Researcher: The target is enoyl-CoA hydratase from Alphaproteobacteria: MQEQKLYGRRDGAVGHLVFNNPAKLNAVSLDMWDSFVSILKDFDADPEIRCLVVSGAGGKAFVSGADISKFESERANAEAQVRYDAISKEGYESLYNFSKPTIAKITGYCIGGGMNLAACCDLRYSNEGARFGVPAAKLGLGYGFLRIERFSRIVGLPRAMEFLFTAKQYSSKEAYDMGLVHGVAADAELDAMVDGITGAIAQNAPLTIALAKAAAREIAKPESKQDHKKLEKMAVACFDSEDFKEGRRAFMEKRKPMFKGR

The starting nanobody, numbered sequentially along its chain, is: QLQLVESGGGLVQAGGSMRLSCAASGTGDLPYMGWHRQAPGKQRELVAKIVGGSPSYDDSVKGRFTISRDNTKNTVYLQMNSLKVEDTAVYYCAAFETVFSRRVYWGQGTQVTVSS

Predicted complex (target, then binder):
């Protein structure tokens, strides 16, 4: 536990994925991505986990980009660069394609790679002191199409262009106003706000939620690449589920349903 | 508007027990309810919470405190056993309401004093 720079923990129905390198503002290094993917696989396989919260420890940052101290060892040659690109891409894609709801709980700096992590989550909530930015233009770094596409789907293309062209850091209020975050809370209240959201998710039918998220992922694809047969199969599974029977029974009995994901 | 009213605080000797109650006056869905405390000169800290029906506890109270919820009364309870002088604080109920305001609500607090 101590000195793990990335760890997972369970809290009821919630899997927590915590970036824990606060001395470096939770910057990400290559060695974290293997653990990242492994933890996500464990949470995905665990039927008791209903959603994922991604957060940064220390109160100063969610994630502030890549760990520059690891740059020379991780990107020293062409073969290392190819491996770096493959591993980091696998990490972001594993989060984006996670089958259960994902929530970014953002405190402090959400910069560069932190912005991409946040954009890969389904929902985003932040404290009042949070700051958001993509400094690629200040570094001469090319920012990839997929990252721009995902970000643009969240805030709209015009706001995404200002964000990327200026490399400005945005306040939590600005992020809320542009639709980047779903809510902003004082430091003492952010945990309770996110717990309220995850609590609501955990009480709802997992198969129905999974279908909604799968549909959102297909909507993000060109129409010719959308897998509607998969969505239809998932919808049938919802209608045939024990959860649907429980939902109807609970409604008639005027009680809260007890959903099991099957 | 949602209102939270704590009750049950007071003076108790070390090793004793006490039960706090927090009644919510709204009818909204409250997927989060919890207890926090603030000792003199210290910051407010989480004690126990119920999130989607699942209880969890701060390490300092685990095994001694139990949080429970009566959904029919929209009330959350904190049973505090084996009380220590260090548990002395103002205890606050918190809830998150998802439908109308999407904000955290706090009660007025109830004093718990544990004497040696």
């Amino acid at each position: 536990m101590q000195e793990q720079k990335l760890y997972g923990r369970r809290d009821g129905a919630v899997g927590h994925l915590v970036f824990n390198n606060p001395a470096k503002l939770n910057a990400v290094s290559l060695d974290m991505w293997d653990s990242f993917v492994s933890i996500l696989k464990d949470f995905d396989a665990d039927p008791e986990i209903r959603c994922l919260v991604v957060s940064g420890a220390g109160g100063k940052a969610f994630v502030s980009g890549a760990d520059i101290s690891k740059f020379e060892s991780e990107r020293a040659n062409a073969e290392a660069q190819v491996r770096y690109d493959a591993i980091s891409k696998e990490g972001y894609e594993s989060l984006y394609n996670f089958s259960k709801p994902t929530i970014a709980k953002i405190t402090g700096y959400c910069i560069g790679g932190g912005m991409n992590l946040a954009a890969c989550c389904d929902l985003r909530y932040s404290n009042e002191g949070a700051r958001f930015g993509v400094p690629a233009a200040k570094l001469g770094l090319g920012y990839g199409f997929l990252r721009i596409e995902r970000f643009s789907r969240i805030v709209g293309l015009p706001r995404a262009m200002e964000f990327l062209f200026t490399a400005k850091q945005y306040s939590s209020k600005e992020a809320y106003d542009m639709g980047l975050v779903h809510g902003v809370a004082a430091d003492a209240e952010l945990d309770a706000m996110v717990d309220g959201i995850t609590g609501a998710i955990a009480q709802n039918a997992p198969l129905t939620i999974a279908l909604a998220k799968a549909a959102a992922r297909e909507i993000a694809k060109p129409e010719s690449k959308q897998d509607h047969k998969k969505l239809e199969k998932m919808a049938v599974a919802c209608f045939d589920s024990e959860d649907f029977k429980e939902g109807r029974r609970a409604f008639m009995e005027k009680r809260k349903p007890m959903f099991k994901g099957r | 508007q949602l209102q939270l009213v704590e009750s049950g605080g007071g003076l108790v000797q070390a090793g004793g027990s006490m039960r706090l109650s927090c009644a919510a006056s709204g009818t909204g869905d409250l997927p989060y309810m919890g207890w926090h405390r603030q000792a003199p000169g210290k910051q407010r800290e989480l004690v126990a919470k119920i999130v989607g029906g699942s209880p969890s506890y701060d390490d300092s109270v685990k095994g001694r405190f139990t949080i429970s919820r009566d959904n029919t009364k929209n009330t959350v309870y904190l049973q505090m056993n084996s009380l220590k002088v260090e548990d002395t604080a103002v205890y606050y109920c918190a809830a998150f309401e998802t439908v109308f305001s999407r904000r955290v609500y706090w009660g007025q607090g109830t004093q718990v004093t544990v004497s040696s």

Modeller: All structures and effects on binding described here are computed predictions, not laboratory measurements.

Researcher: What does G52H+G53Y+V104F do to the nanobody?

Modeller: It is predicted to diminish binding sharply. In the reference, here the starting design, the CDR2 glycines graze target Q203, while V104 in CDR3 rests against target E189, A192 and M193. Three rings may crowd this helical surface, but no reliable placement emerges to confirm that.

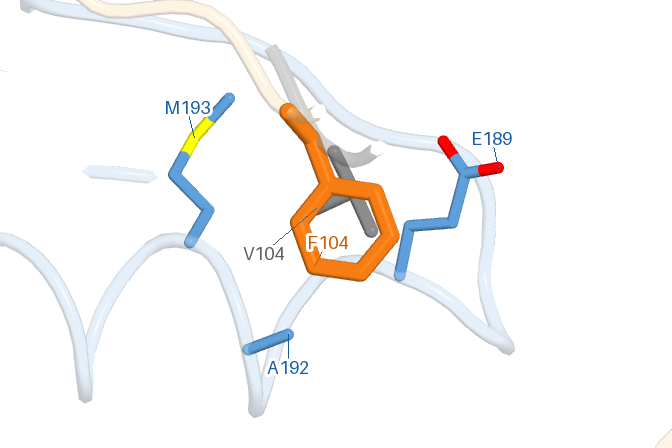
V104F beside target E189, A192 and M193, with the old side chain gray, the new one orange and target residues blue. In every panel, a dashed line is a polar contact in that particular model; some don't hold up in repeat predictions, and the text doesn't count them.

Researcher: What about K49Y+V51R+S54Y, all in CDR2?

Modeller: A large predicted loss. K49 forms salt bridges with target D11 and D195, V51 touches that same D195, and S54 skims target G12 and A13. The new contacts are uncertain, but tyrosine cannot supply lysine's positive charge.

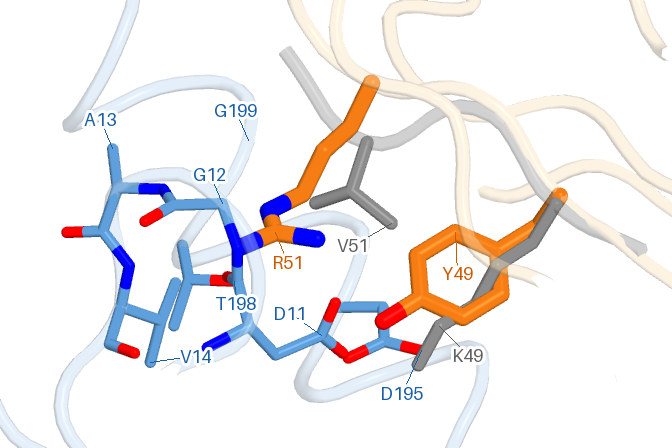
K49Y+V51R overlaid on the reference pose, near target D11, V14 and D195.

Researcher: And K49Y+S54T+S56N?

Modeller: This too is predicted to diminish binding greatly, leaving no dependable arrangement. It removes K49's charge and alters S56, which hydrogen-bonds to target D11, so it may disturb that aspartate from both sides.

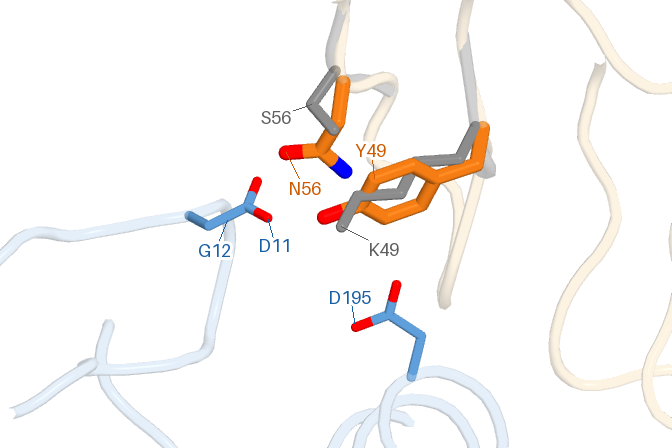
K49Y+S56N overlaid on the reference pose, near target D11, G12 and D195.

Researcher: How does P31E+F96L fare?

Modeller: The predicted loss is severe. P31 in CDR1 lies against target G196, G199 and A200, and F96 in CDR3 covers target M193, G196 and I197. The new interface is unresolved, but a helix face left open by glycines plausibly suits rings better than a charged glutamate or smaller leucine.

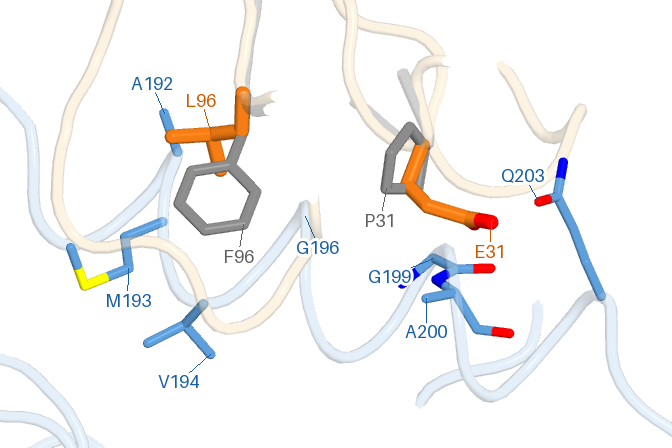
P31E+F96L overlaid on the reference pose, near target M193, G196, G199 and A200.

Researcher: What happens with Y32L+G52Q?

Modeller: Another large predicted loss, with no trustworthy docking. Y32 leans on target A192 and D195, and leucine lacks its broad ring. Glutamine also adds bulk near target G199 and Q203, so either mutation could be responsible.

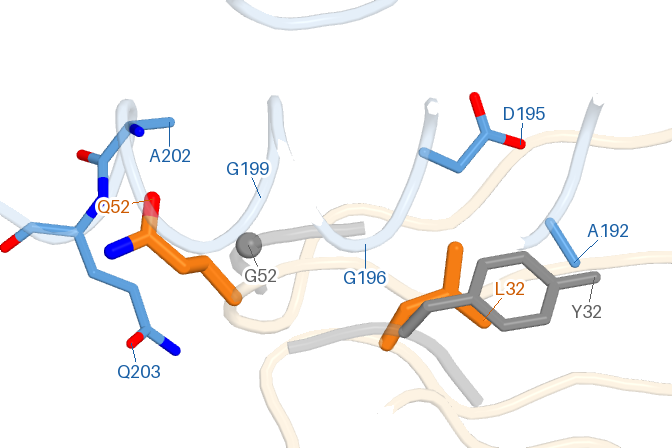
Y32L+G52Q with target A192, D195, G199 and Q203.

Researcher: And Y32W+K49H+S56R?

Modeller: They are predicted to diminish binding heavily. Histidine is mostly neutral and would struggle to maintain K49's salt bridges, while the other mutations enlarge side chains already touching target D195 and D11. Where these would settle is unclear.

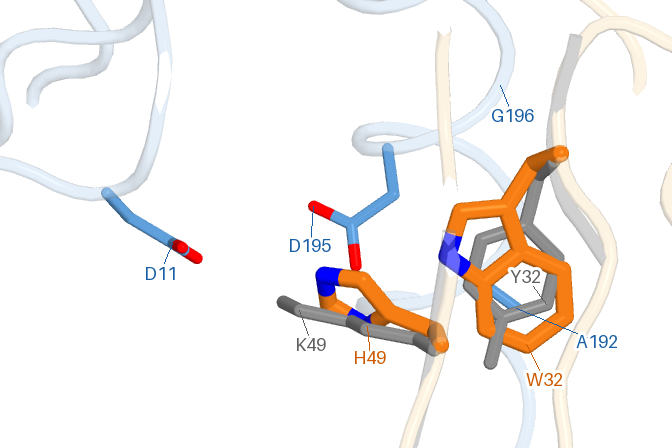
K49H+Y32W overlaid on the reference pose, near target D11, A192 and D195.

Researcher: What comes of Y32F+G53R+F96L?

Modeller: A steep predicted loss, without a credible complex. Position 32 keeps its ring, position 53 gains a long side chain near target Q203, and the ring against target M193 and I197 disappears again. That casts suspicion on F96L without isolating it.

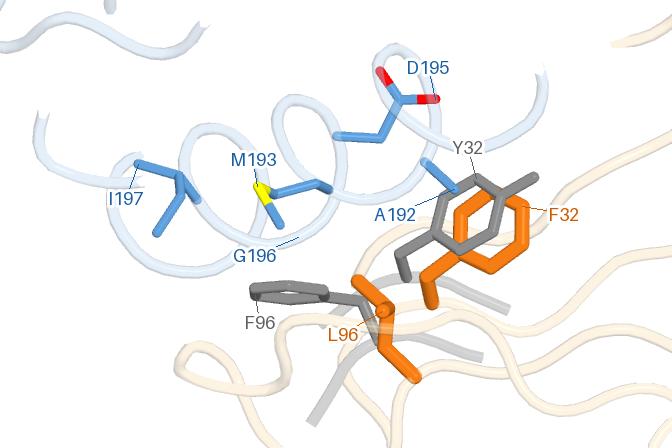
F96L+Y32F with target A192, M193, D195 and I197.

Researcher: How about P31K+S54Q+S56K?

Modeller: This design is predicted to diminish binding markedly and cannot be placed reliably. Flexible lysines replace the proline against the target helix and the serine bonded to target D11. Extra positive charge alone seems insufficient, despite the acidic residues nearby.

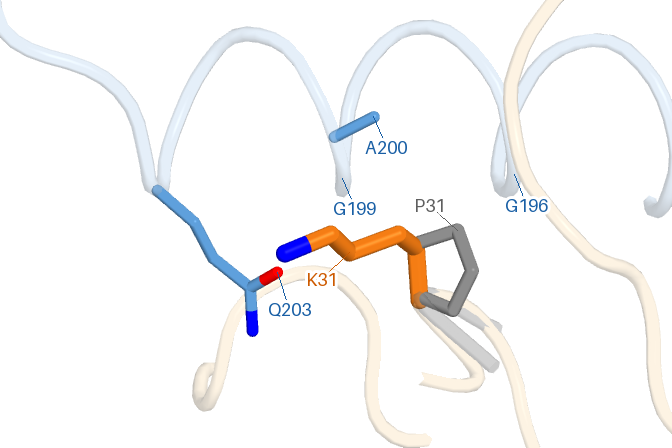
P31K overlaid on the reference pose, near target G196, G199, A200 and Q203.

Researcher: What does D29N+V104L give?

Modeller: A large predicted loss. D29 only brushes target Q203 and K256, though neutralizing it could remove an attraction to that lysine. Leucine lengthens the side chain facing target E189 and A192. With the new geometry uncertain, the contacts do not explain so large an effect.

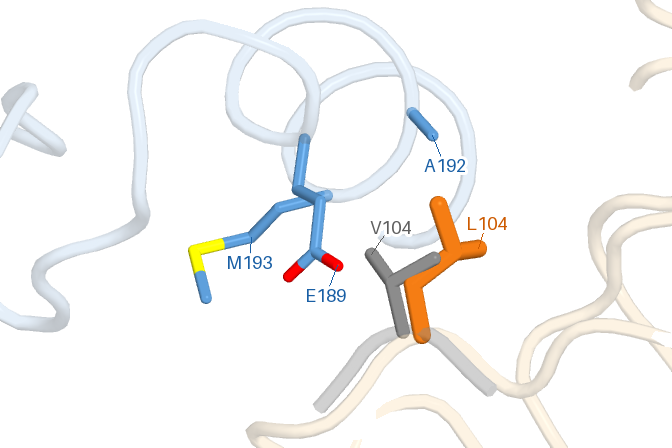
V104L with target E189, A192 and M193.

Researcher: And V51T+V104R?

Modeller: The pair is predicted to diminish binding strongly, with no settled interface. V51 touches target D195, and V104 meets target E189, A192 and M193. Swapping these nonpolar valines for a hydroxyl-bearing residue and a long charged one may disrupt their fit.

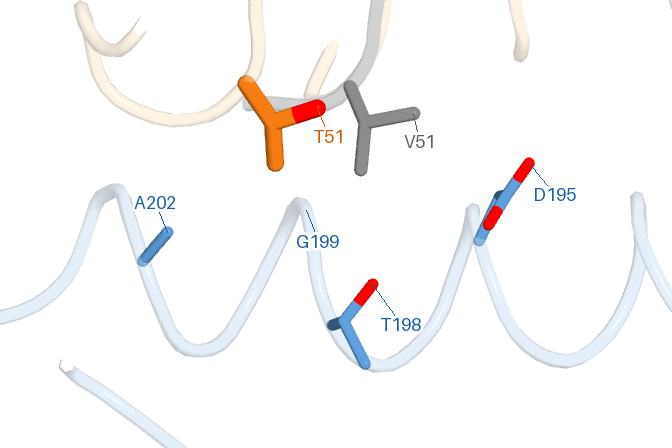
V51T with target D195, T198, G199 and A202.

Researcher: What about D29N+Y32R+V104L?

Modeller: Again the predicted loss is large, so the starting design remains the reference. Arginine replaces the ring beside target A192 and D195, and its own contacts are uncertain. Since D29N+V104L already fares poorly, Y32R cannot be singled out.

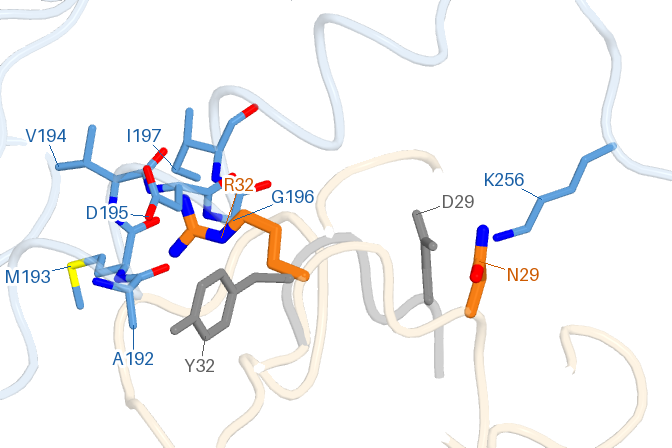
Y32R+D29N overlaid on the reference pose, near target A192, D195 and K256.

Researcher: How does V51R+G52A fare?

Modeller: It is predicted to boost binding and becomes the reference. Where valine only touches target D195, R51 forms salt bridges with target D11 and D195, hydrogen-bonds to the D11 backbone and lies along target V14, T198 and G199. A52 sits more firmly against target G199 and Q203, and binder D29 gains a hydrogen bond to that glutamine. Arginine's reach and charge appear to suit this acidic patch. The earlier loss with V51R may reflect its companions, K49Y+S54Y.

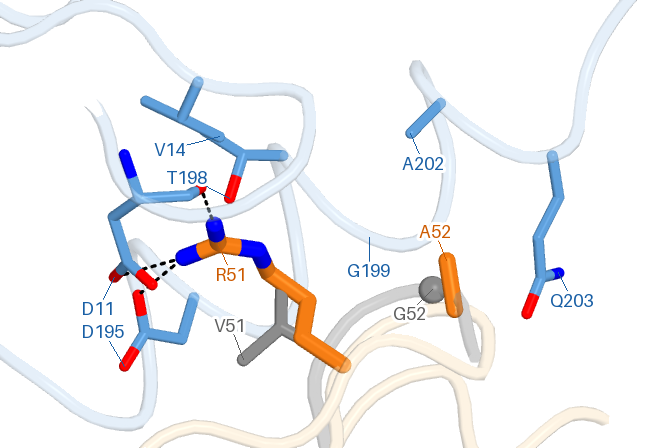
V51R+G52A with target D11, V14, D195, G199 and Q203.

Researcher: What does S101T+R102T+V104L do on that background?

Modeller: It brings a predicted gain and is carried forward. Position 101 makes no lasting contact either way. T102 gives up arginine's hydrogen bond to target Y125 and just grazes target I197, while L104 keeps target E189 and A192 but loses M193. Target G196 now meets binder Y32 instead of P31. These contacts do not readily explain the gain, although V104L is evidently tolerated here, with D29 retained.

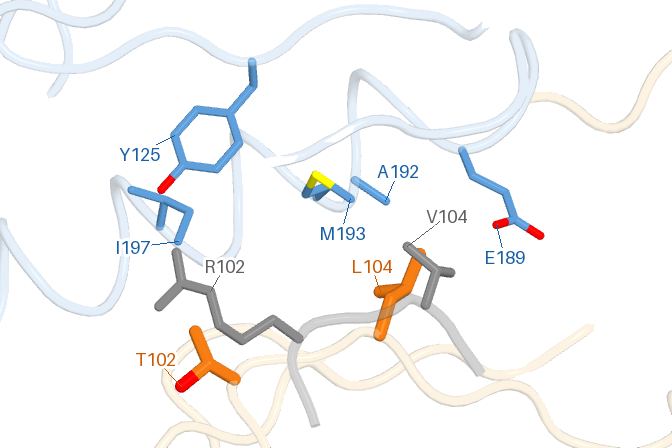
V104L+R102T with target Y125, E189, A192, M193 and I197.

Researcher: And R51Y+A52T+F96Y?

Modeller: A large predicted loss against the new reference, with no convincing placement. Tyrosine cannot reproduce R51's salt bridges, threonine adds bulk against target G199, A202 and Q203, and Y96 brings a hydroxyl toward a nonpolar patch. Any of these could contribute.

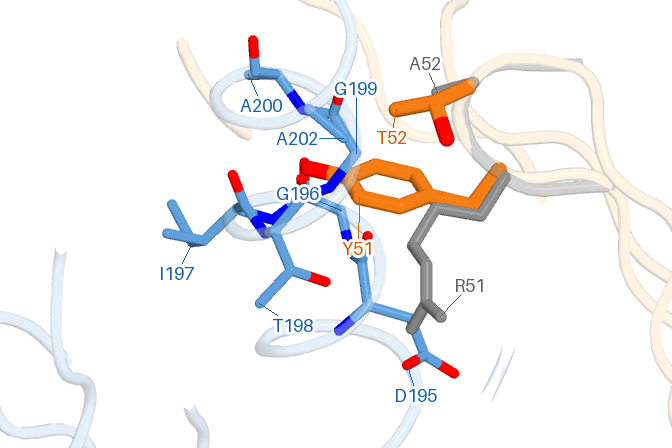
R51Y+A52T overlaid on the reference pose, near target D195, T198, G199 and A202.

Researcher: What happens with Y32F+R51K+S56D?

Modeller: It is predicted to diminish binding sharply, and its contacts are unresolved. F32 loses a hydroxyl, and K51 keeps the charge but lacks arginine's branched hydrogen-bonding group. D56 puts an acid where serine bonds to target D11, probably causing repulsion.

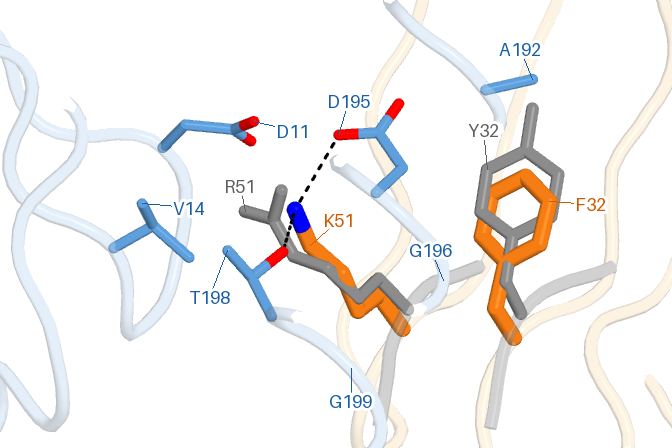
R51K+Y32F with target D11, A192, D195 and T198.

Researcher: How about S56T+F100T+T102F?

Modeller: These mutations are predicted to boost binding and join the reference. T56 preserves the hydrogen bond to target D11, and position 100 has no persistent contact before or after. F102 rests against target I197, which threonine hardly reaches, while binder A52 loses contact with target G199. The added hydrophobic contact is a plausible cause, though no design isolates it.

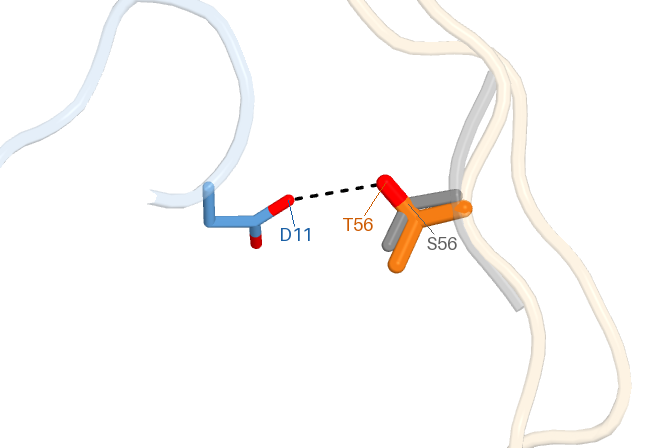
S56T with target D11.

Researcher: And Y32G+T56A+F96L?

Modeller: A heavy predicted loss, so the reference stands. The design removes the ring against target A192, D195 and G196, the hydroxyl facing target D11, and the ring over target M193 and I197. No reliable complex emerges, perhaps because so much contact surface goes at once.

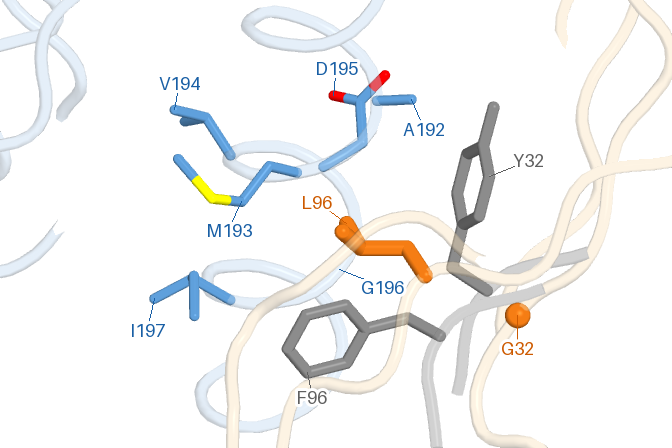
F96L+Y32G overlaid on the reference pose, near target A192, M193, D195, G196 and I197.

Researcher: Which design is best overall?

Modeller: The one carrying V51R+G52A+S56T+F100T+S101T+R102F+V104L, a large predicted gain over the start with a confidently modelled interface: QLQLVESGGGLVQAGGSMRLSCAASGTGDLPYMGWHRQAPGKQRELVAKIRAGSPTYDDSVKGRFTISRDNTKNTVYLQMNSLKVEDTAVYYCAAFETVTTFRLYWGQGTQVTVSS

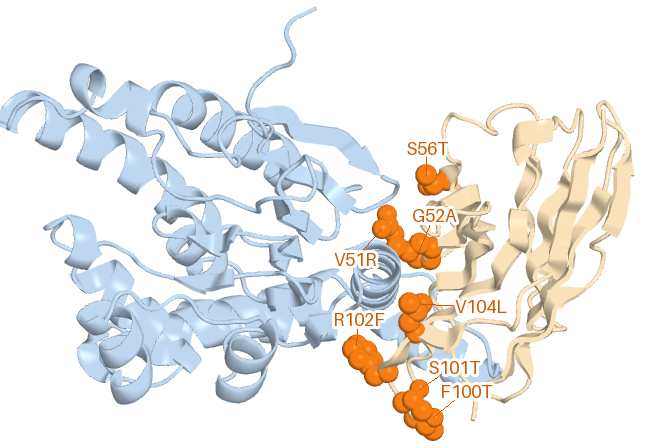
The final complex, with the target pale blue, the binder pale orange and side chains that differ from the start as orange spheres.

Researcher: What does this target want from a binder?

Modeller: The predictions favor binder K49 and R51 together against target D11 and D195, with serine or threonine at binder position 56 hydrogen-bonding to D11. Along the target helix, they favor binder P31, aromatic Y32, F96 and F102, a small residue at 52 and an aliphatic one at 104. At the edges, binder D29 hydrogen-bonds to target Q203 and forms a salt bridge with target K256, while binder W106 hydrogen-bonds to target E189.

They disfavor removing the charges at binder positions 29, 49 or 51, stripping the rings from 32 or 96, placing charges at 31 or 56, and adding bulky side chains at 52 or 53. Because every design combines mutations, these preferences for individual positions remain inferences.